The target is a bacterial four-helix bundle protein.

Target sequence: MEEKKKIQRVEDFIVYQKAMKLFDDFINEDIGILKEHFGARELARQQIRSLDSICANMEEGYGRKAGKELKQFFRISRGSANESKGRYVRCRKFLTQEVVDKRVAQLNEIHAMLHSLIGKLSD

Starting nanobody, numbered sequentially along the chain: QLQLVESGGGLVQAGGSLRLSCTASGFTLIMGWFRQGPGKEREFVASITWSGSIIYYADSVKGRFTISRDNAKNTLYLQMNSLKSEDTAVYYCAAGAPVLISEMLQPEEYDYWGKGTRVTVSS

Modelled complex:
């Protein structure tokens, strides 16, 4: 028997799951290292905001009609992904290159998924 | 145009193992394996995101099959262990950009398909 379609939530988006995981990775693994360096404290504060912005704009857009409003919020999320990527690169002097490469790859995937999702939405 | 080429199919005895490969001609986000057995509709086998952090299996193969990918080689794999006669099918490699988790299981959400590789499991 075919199951009835589930109520769609922002958590049903693949890219949302990945953005939430990345936020957790930053909180659990990266922020503690950055906080030990005076020169990285502002970068850490700004990184919290831009990583959160990826998730938060998807959440804000989800409650909107499909099309332009949803698309615009996802575009903001994509921009925040780019901002977060650049900031991770600038954190290379405080984090190991291995960590920076891993986070950049996570953000590249998020960016590509948002790009594809935005392209599928009607204007 | 993205091209997908499967290999590794063949004849194998029940309880045996086989590894399928699928080489993509370019970048892919989400890839999956589907199969079509004799007289049956095409069914979902497994799917994986680019980073590999989200993976789904059909209940019928969970614990026996392992999906993986090597992004440096643009290659998707399916390791099939403990093979059963019910696993006899043409196995198809697919690539696309489903946006919802539920869509990762649905063949209509995949834009590119290989021509398939035949797996026959004998008793």
């Amino acid at each position: 028997m075919e199951e009835k379609k589930k109520i769609q939530r922002v958590e049903d988006f693949i890219v949302y799951q990945k953005a939430m995981k990345l936020f957790d990775d930053f909180i659990n693994e990266d922020i503690g290292i950055l906080k030990e360096h005076f020169g990285a404290r502002e970068l850490a504060r700004q990184q919290i905001r831009s990583l959160d912005s990826i998730c938060a704009n998807m959440e804000e857009g989800y409650g909107r009609k499909a099309g332009k409003e949803l698309k615009q919020f996802f575009r903001i999320s994509r921009g925040s992904a780019n901002e977060s990527k650049g900031r991770y690169v600038r954190c290379r002097k405080f984090l190991t290159q291995e960590v920076v490469d891993k986070r950049v790859a996570q953000l590249n995937e998020i960016h590509a998924m948002l790009h594809s999702l935005i392209g599928k939405l009607s204007d | 145009q993205l091209q997908l080429v499967e290999s590794g199919g063949g004849l194998v005895q029940a309880g045996g193992s086989l590894r399928l490969s699928c080489t993509a001609s370019g970048f892919t986000l989400i890839m999956g394996w589907f199969r079509q057995g004799p007289g049956k509709e095409r069914e979902f086998v497994a799917s994986i995101t680019w980073s590999g952090s989200i993976i789904y299996y059909a209940d019928s193969v969970k614990g026996r099959f392992t999906i993986s990918r090597d992004n440096a080689k643009n290659t998707l794999y399916l390791q099939m262990n403990s093979l059963k006669s019910e696993d006899t099918a043409v196995y198809y490699c697919a690539a696309g950009a489903p946006v919802l988790i539920s869509e990762m299981l649905q063949p209509e959400e995949y834009d590119y398909w290989g021509k398939g590789t035949r797996v026959t499991v004998s008793s």

All structures and binding changes described here are computational predictions, with none measured in the laboratory.

S53D, in the binder's CDR2, is predicted to strengthen binding. Ser53 hydrogen-bonds to target Lys18, whereas Asp53 forms a salt bridge with it and also rests against target Lys21. A carboxylate beside these lysines probably gains more than it loses by approaching target Glu109. This variant becomes the template, the design on which further edits are made.

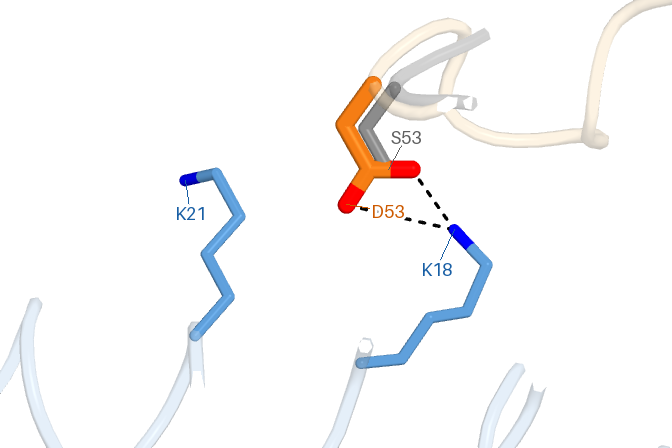
S53D beside target Lys18 and Lys21, with the old side chain in gray, the new one in orange and target residues in blue. Only one of the repeated predictions is pictured each time, with dashes for its possible hydrogen bonds; the discussion ignores those that don't recur across predictions.

With A97N/V99L/E108D, all in CDR3, predicted affinity is higher. Asn97 keeps the backbone hydrogen bond to target Lys120 and reaches further than alanine, touching target Met113 and Ser116 and hydrogen-bonding to the Met113 backbone and to Ser116. Leu99 retains the backbone pairing with target Ile14 and trades contact with Lys120 for target Phe74. Asp108 loses the salt bridge to target Lys4, while binder Asp111 gains one to Lys120. All three edits enter the template.

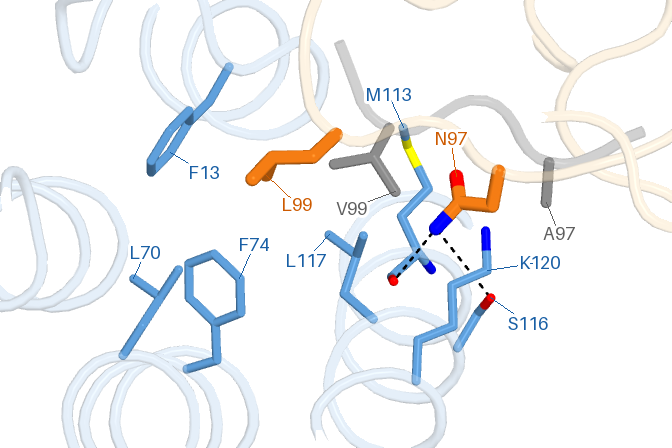
V99L and A97N with target Phe13, Phe74, Met113, Ser116, Leu117 and Lys120.

L29Y/P98N/D111E underperforms the template in silico by a wide margin. In the template, Leu29 of CDR1 lies against target Ala112 and Met113, Pro98 touches target Ile14, and Asp111 pairs with target Lys120. The variant cannot be placed reliably on the target, so crowding by tyrosine or loosening of CDR3 without its proline is only conjecture.

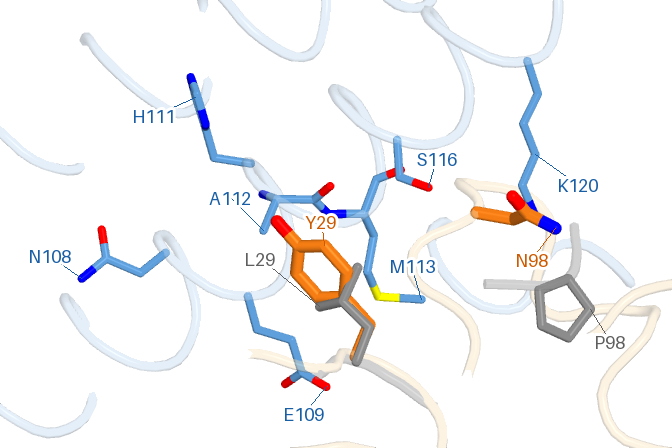
L29Y and P98N laid onto the template's pose, near target Glu109, Ala112, Met113 and Ser116.

L29F/D53E/N97T is predicted to bind far more weakly. The edits enlarge the side chain facing target Ala112, lengthen the acid paired with target Lys18 and replace the amide bonded to target Ser116. No dependable complex emerges, and the effects cannot be separated.

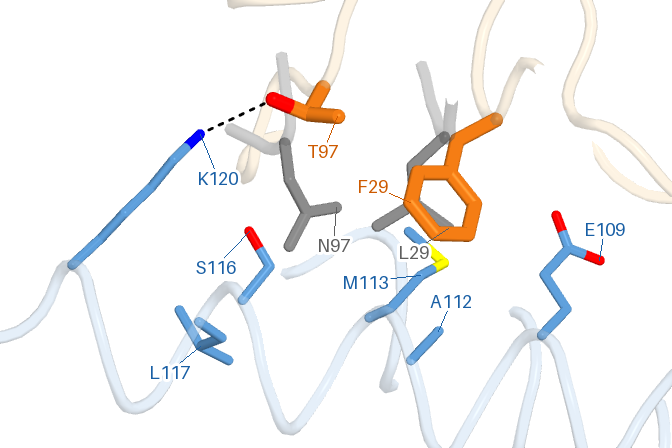
N97T and L29F near target Ala112, Met113, Ser116 and Lys120.

For L29N/S51T/N97V, the predicted effect is strongly negative. The binding geometry is uncertain, but the chemistry suggests mismatches: Asn29 puts a polar group where leucine covered target Ala112 and Met113, and Val97 has no side-chain hydrogen-bonding ability. Thr51 preserves the hydroxyl of a serine that engages target Lys18 and Glu109.

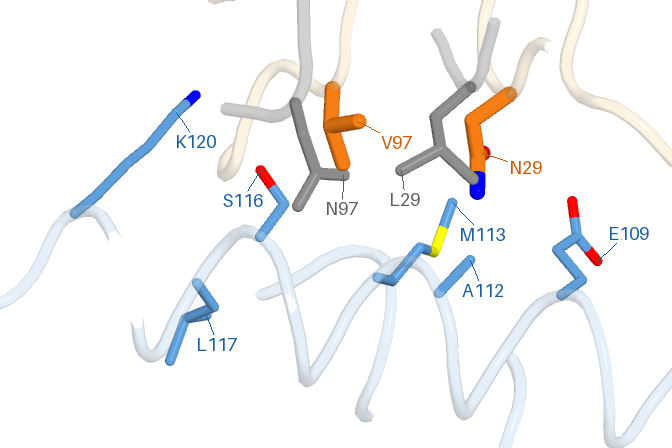
N97V and L29N near target Ala112, Met113, Ser116 and Lys120.

The reversion N97A is predicted to weaken binding greatly. Alanine keeps the backbone hydrogen bond to target Lys120 but gives up the contacts with target Met113 and Ser116. Elsewhere in CDR3, Pro98 leaves target Ile14, Leu99 leaves target Phe74, and Asp111 loses its salt bridge. This single edit shows that Asn97 matters in this template, perhaps by positioning the whole loop, and the asparagine stays.

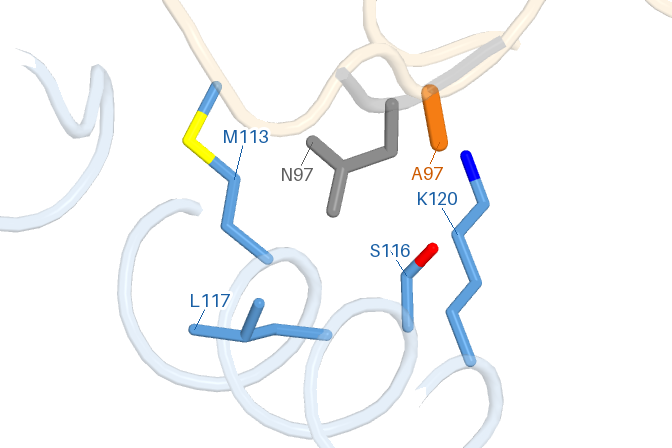
N97A with target Met113, Ser116, Leu117 and Lys120.

T49Q/P98F/E109W has much lower predicted affinity. In the template, Thr49 only grazes target Ile14, Lys18 and Glu109, Pro98 meets Ile14, and the binder's own Glu109 just brushes target Lys120. All three replacements are larger and may not fit, although no trustworthy arrangement is available to confirm this.

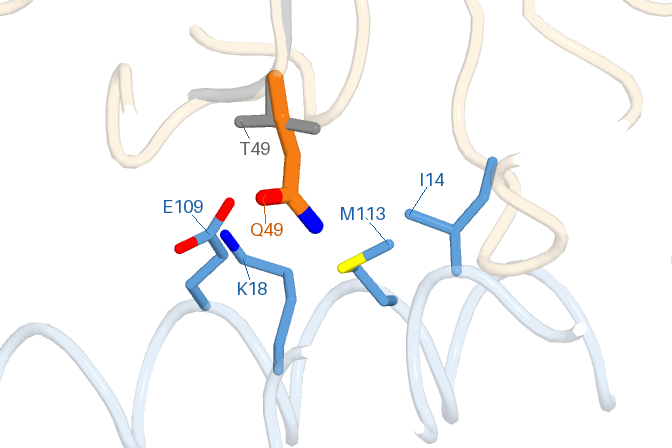
T49Q superimposed on the template's pose, with target Ile14, Lys18, Glu109 and Met113.

S51T/L99V/I101L outperforms the template in silico. Thr51 keeps serine's hydrogen bonds to target Lys18 and Glu109 and adds packing against Glu109. Val99, the starting residue, exchanges target Phe13 and Phe74 for Lys120. Leu101 keeps the backbone pairing with target Asp12 and adds contact with target Ile14. Binder Asp53 and Ile54 settle against target Lys21 and Lys18, respectively, while Asn97 lets go of target Met113, so that contact appears dispensable. No edit can be credited alone, and all three are carried forward.

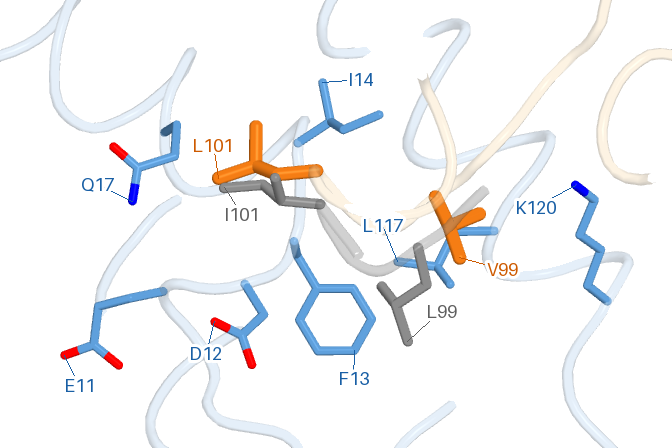
L99V and I101L with target Asp12, Phe13, Ile14, Gln17, Leu117 and Lys120.

Against this new template, D53P/N97D/L101R is predicted to bind more weakly. Pro53 forfeits the salt bridge to target Lys18, while Asp97 gains a hydrogen bond to target Ser116. Arg101 forms a salt bridge with target Asp12, but loses target Ile14 and approaches the like charge of target Arg9. The new polar contacts apparently do not repay the losses.

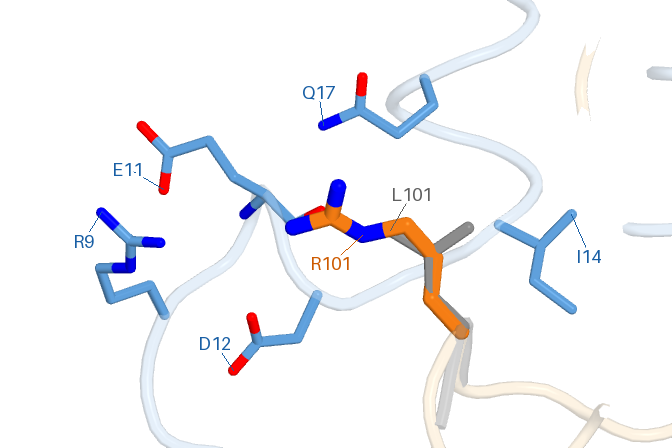
L101R among target Arg9, Glu11, Asp12, Ile14 and Gln17.

The predicted effect of V99Y is negative. Tyrosine preserves valine's contacts with target Ile14, Leu117 and Lys120 and adds hydrogen bonding and packing at target Ser116. However, binder Asn97 loses Ser116 and binder Phe27 loses target Ala112, suggesting that the ring makes its contacts at the expense of other residues.

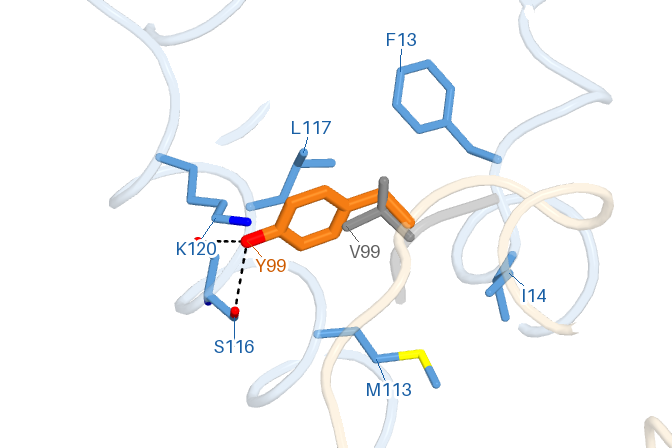
V99Y with target Ile14, Ser116, Leu117 and Lys120.

T49R/T51W/D53Q underperforms severely in silico. All three template residues bond to target Lys18. The edits bring a positive charge and a bulky ring toward that lysine and remove its acidic partner, which plausibly explains why no well-defined complex is predicted.

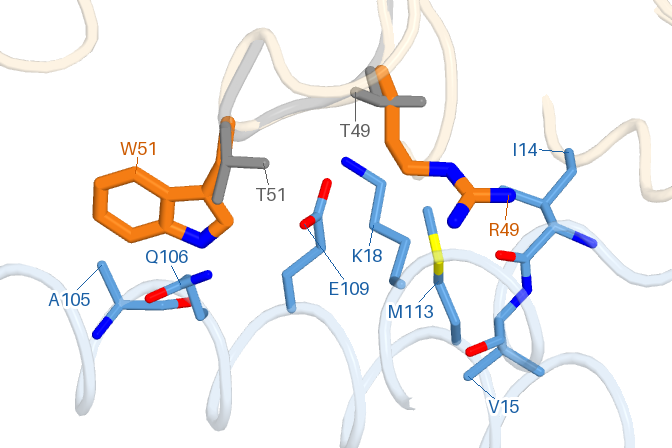
T51W and T49R laid onto the template's pose, near target Ile14, Lys18, Ala105 and Glu109.

Predicted affinity is far lower with L105P. Binder Leu105, in CDR3, has no persistent contact with the target, so contacts do not explain the result. Proline may distort the loop backbone, but the variant's placement is too uncertain to tell.

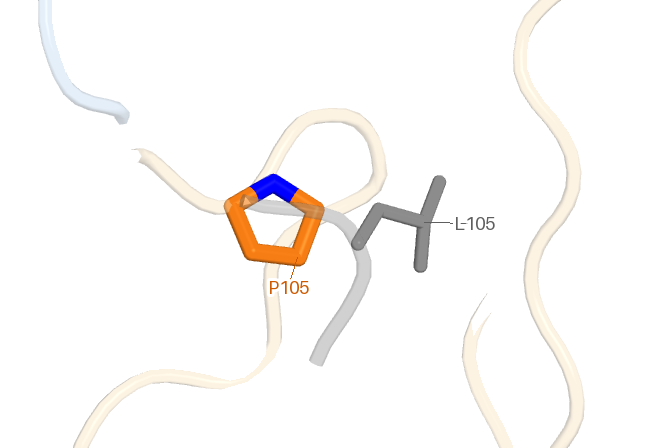
L105P, with no target residue near enough to be drawn.

D53I is predicted to weaken binding sharply. Isoleucine still touches target Lys21 but cannot pair with target Lys18, and binder Pro98 loses target Ile14. Together with S53D, this suggests that charge pairing matters more here than packing or relief of the repulsion from target Glu109.

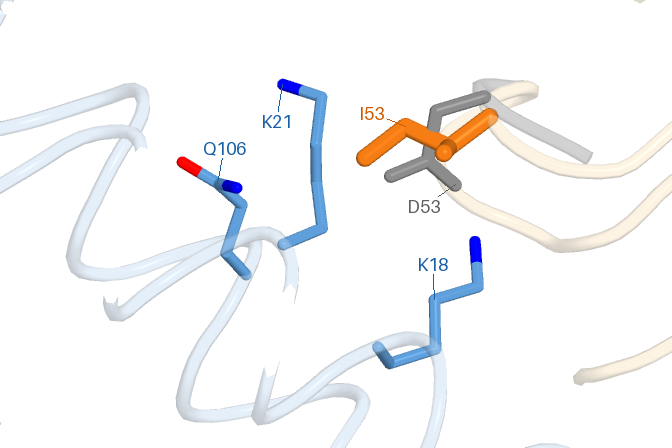
D53I with target Lys18, Lys21 and Gln106.

T49Y/W50N/N97S has a large negative predicted effect. In the template, Thr49 hydrogen-bonds to target Lys18, Trp50 lies across target Ala105 and Glu109, and Asn97 touches target Ser116. The variant finds no convincing binding mode; added bulk at 49 and loss of the indole surface at 50 are possible causes.

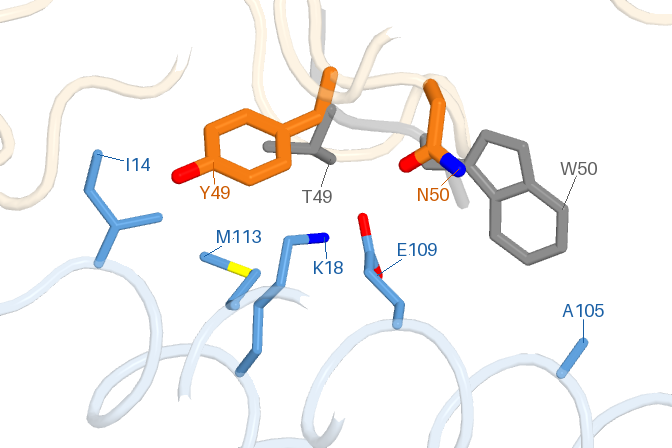
T49Y and W50N near target Ile14, Lys18, Ala105, Glu109 and Met113.

T49S/I54V/L101V is predicted to bind much more weakly. Ser49 keeps the hydrogen bond to target Lys18 without threonine's packing, and Val54 still touches that lysine. Val101 retains its backbone pairing but no longer nestles against target Asp12 and Gln17. Binder Phe27 and Asn97 also lose packing. Each edit removes just one carbon, so small losses of fit may be adding up.

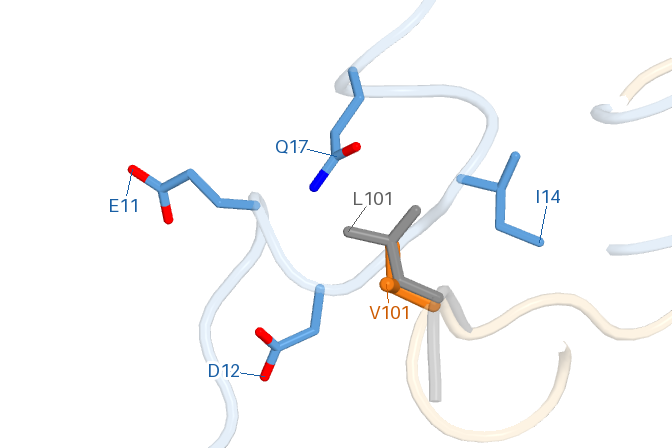
L101V with target Glu11, Asp12, Ile14 and Gln17.

In silico, T49Y/W50S/I54L greatly underperforms the template. It changes Thr49 and Ile54, both against target Lys18, and removes the ring covering target Ala105 and Glu109. Its orientation on the target is unresolved, and the loss cannot be assigned to one edit.

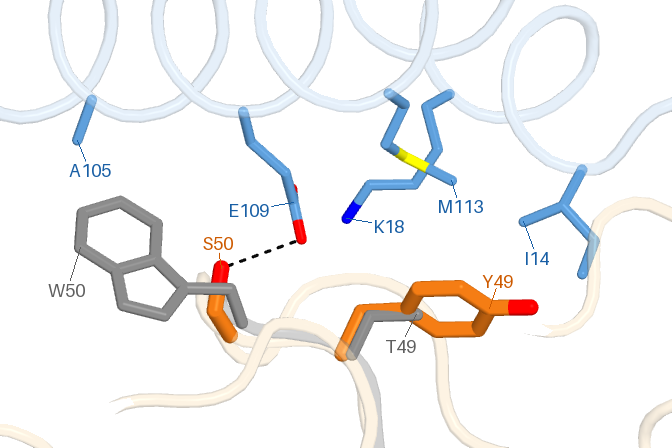
T49Y and W50S near target Ile14, Lys18, Ala105, Glu109 and Met113.

The best design overall is the template established by S51T/L99V/I101L. It differs from the start by S51T/S53D/A97N/I101L/E108D, has far higher predicted affinity and forms a confidently modelled interface.

Final sequence: QLQLVESGGGLVQAGGSLRLSCTASGFTLIMGWFRQGPGKEREFVASITWTGDIIYYADSVKGRFTISRDNAKNTLYLQMNSLKSEDTAVYYCAAGNPVLLSEMLQPDEYDYWGKGTRVTVSS

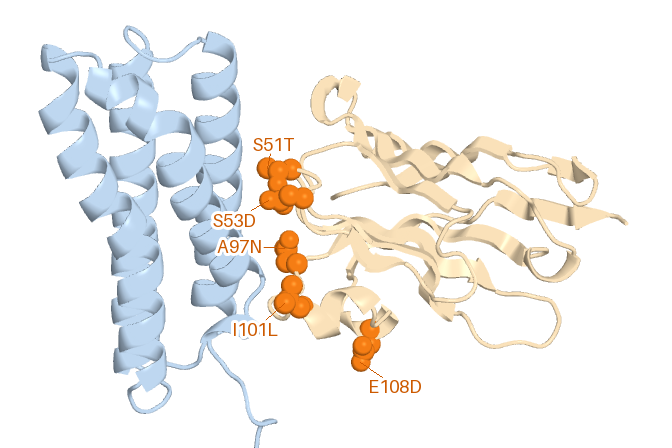
The final complex, with the target in pale blue, the binder in pale orange and side chains that differ from the start as orange spheres.

The predictions favor a binder whose CDR2 surrounds target Lys18, with aspartate at 53 for a salt bridge and compact hydroxyl-bearing threonines at 49 and 51, while Trp50 covers target Ala105 and Glu109. In CDR3, they favor asparagine at 97, beside target Ser116, and aliphatic residues at 99 and 101, whose backbones pair with target Ile14 and Asp12. Binder Phe27, Leu29 and Ile30 supply nonpolar cover for target Ala112 and Met113.

Single edits argue against isoleucine at binder position 53, alanine at 97, tyrosine at 99 and proline at 105. Combined edits argue, less specifically, against bulky residues at 49, replacing Leu29, Trp50 or Pro98, and trimming several interface side chains at once.